Engineer: The target is a citrus protein containing a translation elongation factor P/YeiP central domain: MPGNVIEKSGKMYQVIDAEHKQRGRGGAMMQMELRDIDTGNKVSLRFGTEEAVERVFVEDKSFTCLYTENDTAFVIESETFEQLEVPLDVFGKAGAYLQEGMKVWLQLYDGRALSGSIPKRVACTIKEIHASTKGPTVTPRYRRALLDNGVTVMVPSYLEIGEEIFINPQDDSYIGRAK

The starting minibinder is: SSEEEELLKLFERMLKIIYEIYEEQLKKAPHSEGEREKLRKLLMKSMEKTEKRFEKKLERKLRKQ

The two are predicted to dock like this:
């Protein structure tokens, strides 16, 4: 159920989570957390157990990023060498980490990219480290750092400008040094 | 001319990535002559498509001047 794509009333949704709920003496209901594929907005919907919902077959394929331009990623499929232009929005917030040569994965319906993902561990270089407040008694364990891609993340305070580090693009969390 | 140089560098990086994908596929794929020939045709077609995109970008810059 999670990860599937469904269609209802002409709209396509990616299933984030699904949970059956039991109301007292009433019938069971399915509570679904969905993402509207066109808008990216999260939507909570309830369906009766008898309510019809169409499942959509999608293909999962891997691609390599060639470059990005004007909020568009140009990607190439590894086995067929087909090139595709994909809006960066299909990667969500992680799109800010997309790099030339990076492997990505797309969900496709009839040649159209519905959603995409990038590696959960991406090498980034620290460009700037923002000054911490120099308190008289405590040095912070973490500081804000600007990465070469323009994203600001929290890193251990012992890291320096120019260091290459691994970041999780899903939540901007520091993973470790990339040596 | 500085913009042209940057565009050429981008084109070169794209071709290198495409060629690297080709090399990776050679390592994975069975090595029948037919399969190698198919892979070569895919590489050449992909490089031609990339070259055409680059040529269009260059023409726009030259026509502006």

Where do they meet?

Analyst: Two binder helices cover target strands bearing Leu66, Tyr67, Ile76, Phe81 and Gln83, and reach loops at Ser78 to Thr80 and Glu100. Every structure and outcome here comes from computation, not from laboratory measurement.

Engineer: Does editing the binder's Tyr22 to Ser weaken binding?

Analyst: Yes, by a large predicted margin. This first-helix tyrosine rests against the target's Phe81. Serine still reaches that ring, but probably covers too little of it. The start remains the working design.

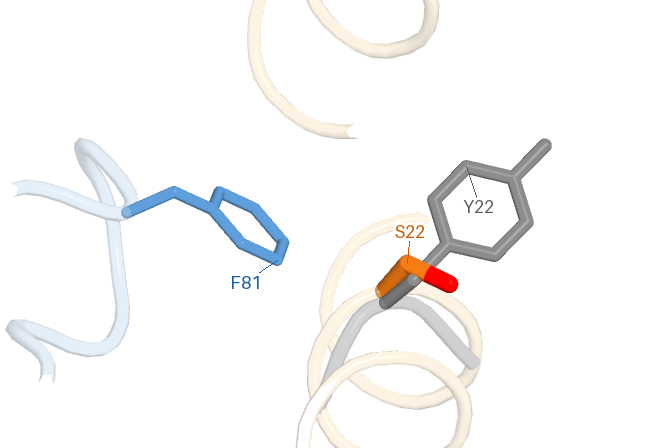
Tyr22 to Ser beside Phe81, with the old side chain gray, the new one orange and target residues blue. Here and below, any dashes link polar atoms that lie close in one sampled model; the text follows the consensus of the predictions, so the two can differ.

Engineer: What's the verdict on Leu43 to Met with Ser46 to Thr, in the second helix?

Analyst: Unfavorable: weaker predicted binding. Methionine meets the target's Phe81, which leucine only grazes. But threonine loses serine's hydrogen bonds to the target's Gln83, and the binder's Lys49 leaves that residue too. Those losses may outweigh the gain, though neither edit is isolated.

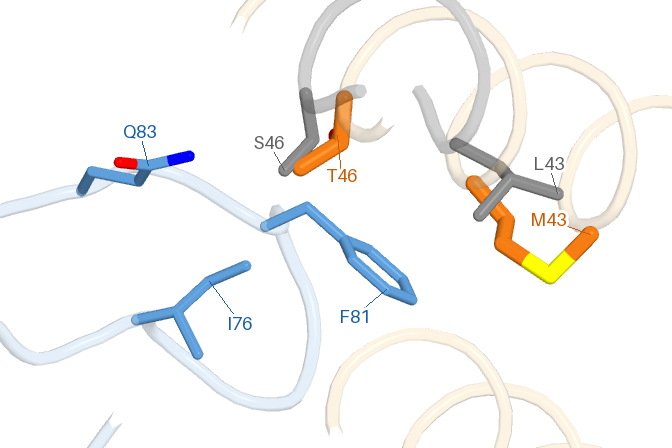
Ser46 to Thr and Leu43 to Met, with the target's Ile76, Phe81 and Gln83.

Engineer: Weaker or stronger: the binder with Gln25 to Phe and Leu42 to Phe?

Analyst: Much weaker, in the prediction. Position 25 still touches the target's Glu79, and position 42 its Thr80 and Phe81. The binder's Ser46 even gains a hydrogen bond to Phe81's backbone, so the contacts don't explain the drop.

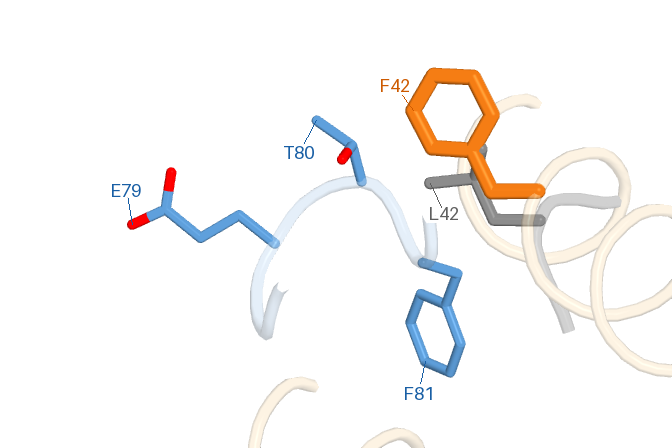
Leu42 to Phe near the target's Glu79, Thr80 and Phe81.

Engineer: Does Arg13 to Lys with Tyr22 to Pro weaken binding?

Analyst: Yes, the predicted loss is large, and the candidate cannot be placed reliably. Before the edits, Arg13 forms a salt bridge with the target's Glu100, and Tyr22 meets its Phe81. Lysine keeps the charge, while proline removes the aromatic ring and tends to break helices. Proline is the likelier culprit, but that is an inference.

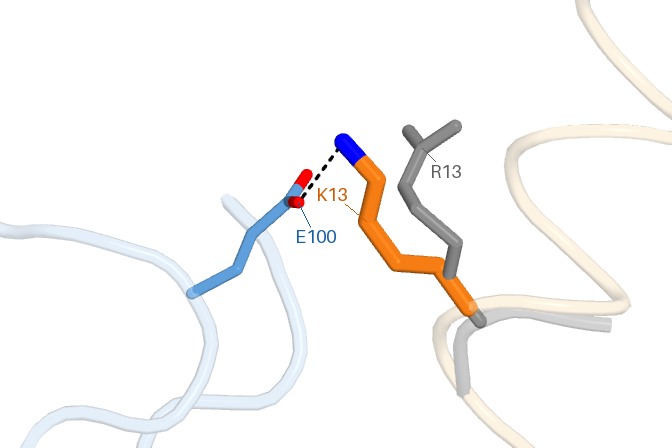
Arg13 to Lys beside the target's Glu100.

Engineer: What's the verdict on Arg13 to Tyr with Leu42 to Phe?

Analyst: Unfavorable: far weaker computed binding. Tyrosine touches the target's Glu100 without the salt bridge, and the binder's Ile17 loses contact with that glutamate. Phe42 keeps leucine's partners. The missing charge pair is a plausible cause, though either edit could contribute.

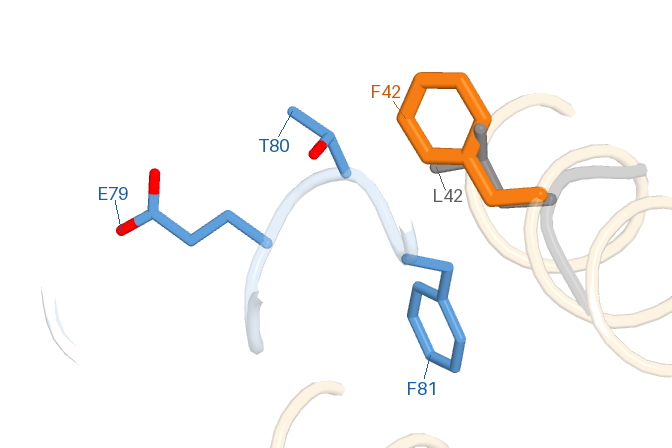
Leu42 to Phe alongside the target's Glu79, Thr80 and Phe81.

Engineer: Weaker or stronger with Ile21 to Val and Leu42 to Glu?

Analyst: Neither, as modelled. In the first helix, valine keeps isoleucine's contacts with the target's Thr64, Ser78 and Phe81. Glutamate gives up Thr80 but stays against Phe81, and the binder's Ile18 picks up the target's Leu66. Both edits may be tolerated, or their effects may cancel. Neither carries forward.

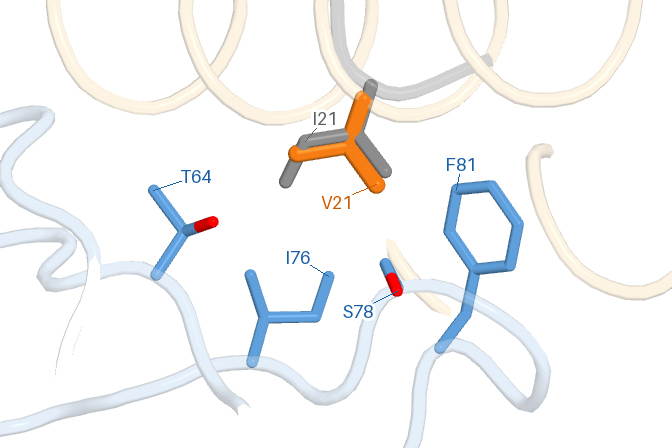
Ile21 to Val among the target's Thr64, Ile76, Ser78 and Phe81.

Engineer: Does Arg13 to Trp alone weaken binding?

Analyst: Yes, sharply, the prediction says. Tryptophan lies against the target's Glu100 but has no positive charge to pair with it. With nothing else edited, this suggests that bulk cannot replace arginine's salt bridge.

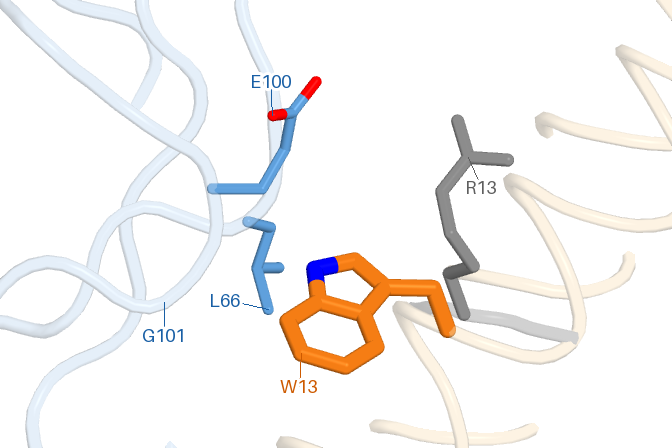
Arg13 to Trp near the target's Leu66, Glu100 and Gly101.

Engineer: What's the verdict on Ile17 to Trp, a helical turn along?

Analyst: Unfavorable: binding is expected to weaken. Isoleucine touches the target's Leu66 and Glu100. Tryptophan keeps Glu100 and reaches Gly101 but leaves Leu66, apparently trading a good hydrophobic fit for a poorer one along the loop.

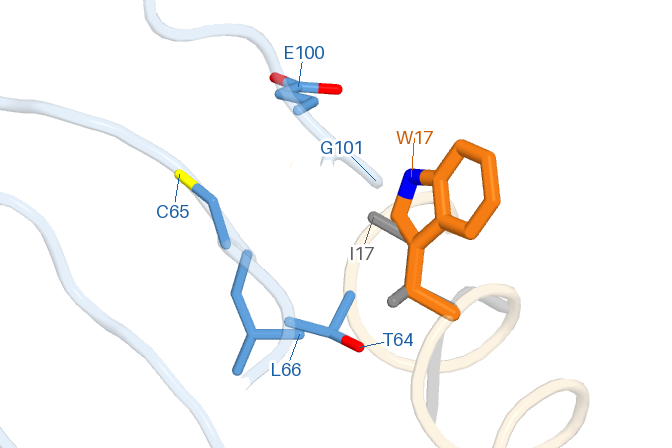
Ile17 to Trp with the target's Leu66, Glu100 and Gly101.

Engineer: Weaker or stronger with Ile21 to Glu?

Analyst: Neither: predicted binding holds about level. Glutamate keeps the target's Ser78 and Phe81, touches Ile76, hydrogen-bonds to Thr64 and forms a salt bridge with Lys103. The binder's Ile18 gains the target's Leu66, and Gln25 takes up Phe81 as Leu39 leaves it. The polar partners may just repay the cost of partly burying a charge. The working design stays as it is.

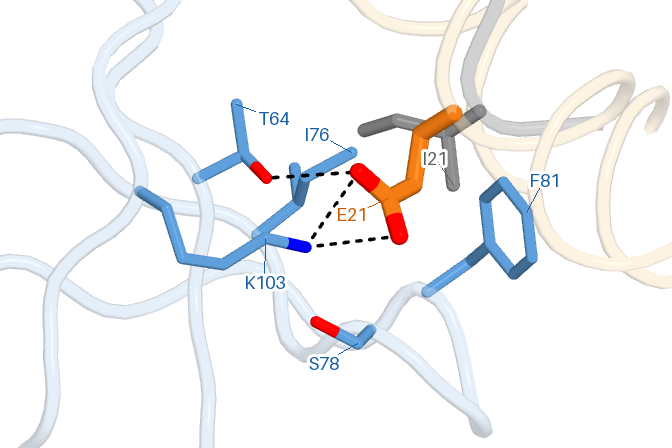
Ile21 to Glu amid the target's Thr64, Ile76, Ser78, Phe81 and Lys103.

Engineer: Does Arg13 to Met with Arg53 to Tyr weaken binding?

Analyst: Yes, it is predicted to. Methionine touches the target's Glu100 without a salt bridge. In the second helix, Arg53 lies against the target's Phe74 and hydrogen-bonds to Gln83, whereas tyrosine turns to bond with Tyr67 and Glu69. The new bonds seem not to cover the losses, which can't be apportioned between the edits.

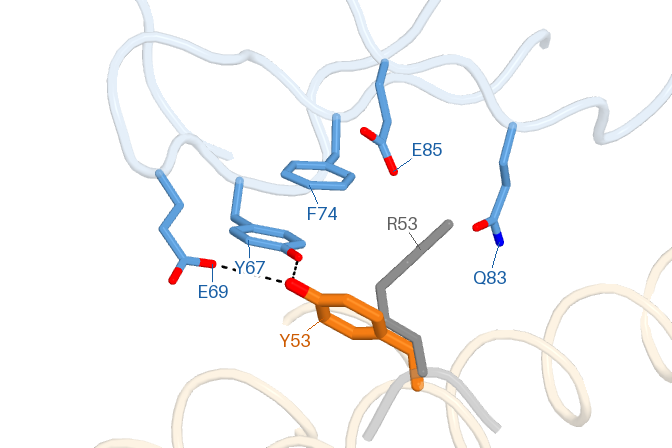
Arg53 to Tyr with the target's Tyr67, Glu69, Phe74 and Gln83.

Engineer: What's the verdict on Ile18 to Arg?

Analyst: Strongly unfavorable in the prediction, with no trustworthy binding position. This first-helix isoleucine nestles against the target's Ile76 and Phe81. A long, charged side chain probably fits badly on that hydrophobic patch.

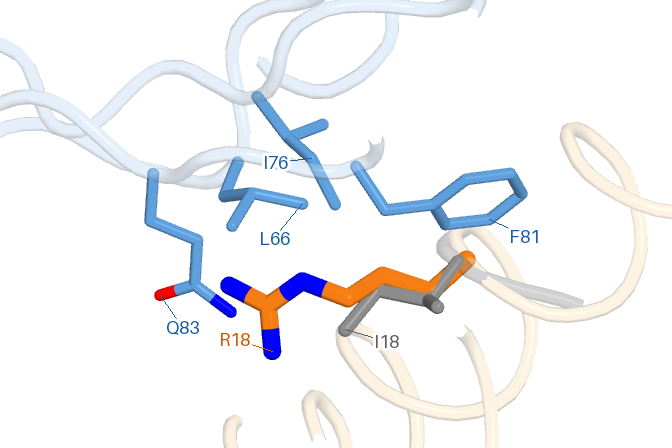
Ile18 to Arg, laid onto the earlier design's pose, near the target's Leu66, Ile76, Phe81 and Gln83.

Engineer: Weaker or stronger with Ile21 to Val and Pro30 to Leu?

Analyst: Stronger, as computed, so this candidate becomes the working design. Valine retains the target's Thr64, Ser78 and Phe81, while the binder's Leu39 loses Phe81. Position 30, in the binder's loop, has no lasting target contact before or after. The contacts don't explain the gain, and neither edit appears alone to claim the credit.

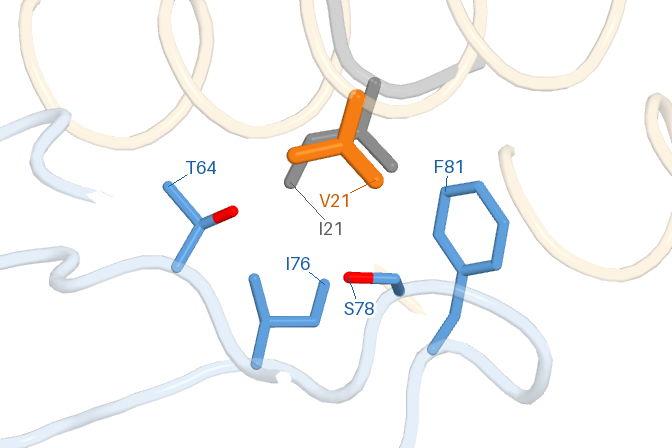
Ile21 to Val facing the target's Thr64, Ile76, Ser78 and Phe81.

Engineer: From there, does Val21 to Met with Leu42 to Trp weaken binding?

Analyst: Yes, modelled binding falls, so both edits are dropped. Methionine adds the target's Ile76 and tryptophan adds its Glu79. The binder's Gln25 and Leu39 reach Phe81, and Gln25 swaps its packing against the target's Ser78 for a hydrogen bond to that backbone. Broader contact doesn't help here, perhaps because the larger side chains crowd the loop.

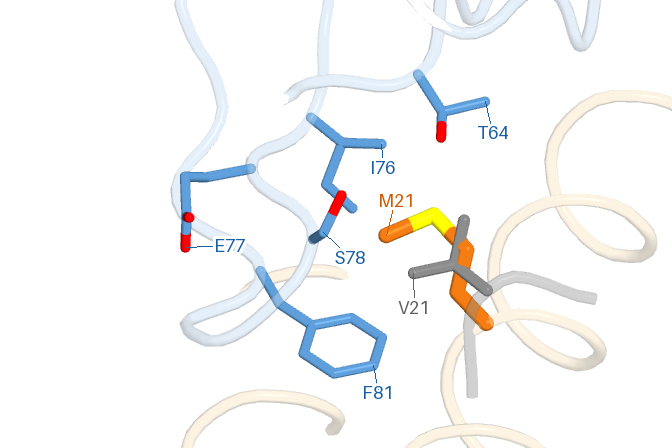
Val21 to Met near the target's Thr64, Ile76, Ser78 and Phe81.

Engineer: What's the verdict on Leu43 to Ile with Lys57 to Arg?

Analyst: Unfavorable: weaker expected binding, leaving the working design unchanged. Isoleucine meets the target's Phe81 more fully, and arginine preserves the second helix's salt bridge to the target's Glu69. The binder's Gln25 also touches Phe81, and Ser46 bonds to that residue's backbone. Nothing in these contacts accounts for the decline.

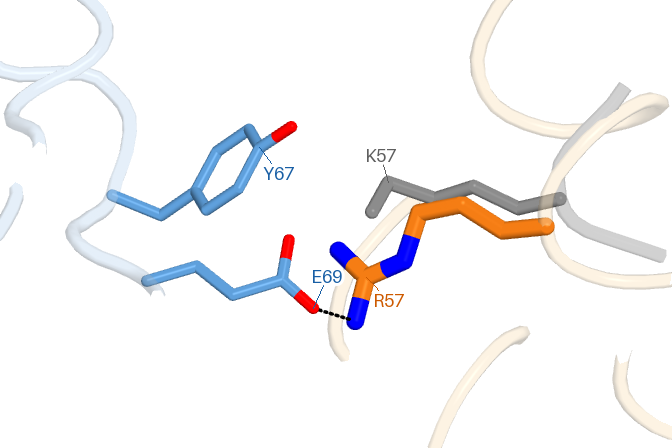
Lys57 to Arg beside the target's Tyr67 and Glu69.

Engineer: Weaker or stronger with Met14 to Val?

Analyst: Stronger, in the prediction, and the edit is kept. Like methionine, this first-helix valine contacts the target's Leu66 and Tyr67, and the binder's Phe54 now reaches Tyr67 too. The binder's Arg13 loses packing against the target's Glu100 but keeps the salt bridge, while Arg53 loses one with Glu85. The compact side chain may let both helices settle around Tyr67.

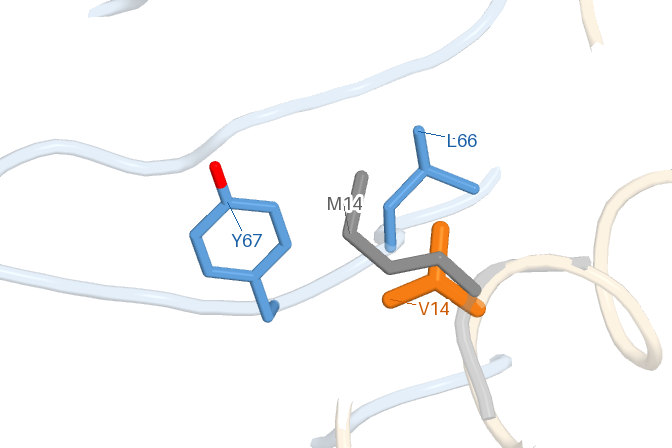
Met14 to Val against the target's Leu66 and Tyr67.

Engineer: Which design comes out best overall?

Analyst: The one carrying Met14 to Val, Ile21 to Val and Pro30 to Leu. It has a confidently modelled interface and far stronger predicted binding than the start: SSEEEELLKLFERVLKIIYEVYEEQLKKALHSEGEREKLRKLLMKSMEKTEKRFEKKLERKLRKQ

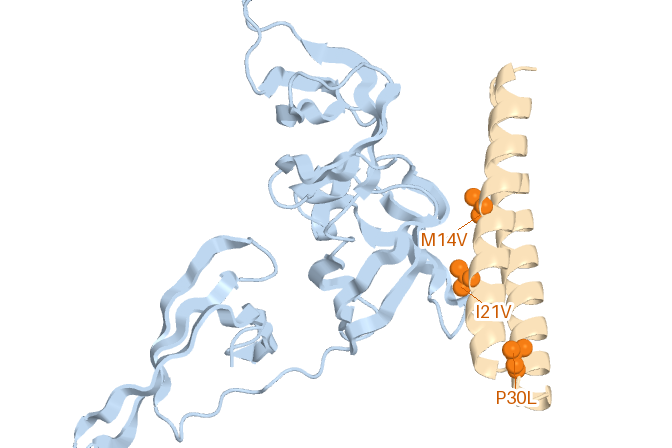
The final complex, with the target pale blue, the binder pale orange and side chains that differ from the start as orange spheres.

Engineer: So what does this target want from a binder?

Analyst: The predictions favor compact hydrophobic side chains at binder positions 14, 17 and 18, over the target's Leu66, Tyr67, Ile76 and Phe81, with the binder's Tyr22 covering Phe81 and Phe54 beside Tyr67. Position 21 is more forgiving, accepting valine, isoleucine or a glutamate with polar partners.

Around that core, they favor the binder's Arg13 paired with the target's Glu100, and Lys57 with Glu69. The binder's Ser46, Thr50 and Arg53 supply hydrogen bonds to the target's Gln83. Evidence for keeping 46, 53 and 57 comes only from paired edits.

They disfavor an uncharged residue at binder position 13, tryptophan at 17, arginine at 18 and losing the ring at 22. Aromatics at 42 also fare poorly, though always alongside another edit.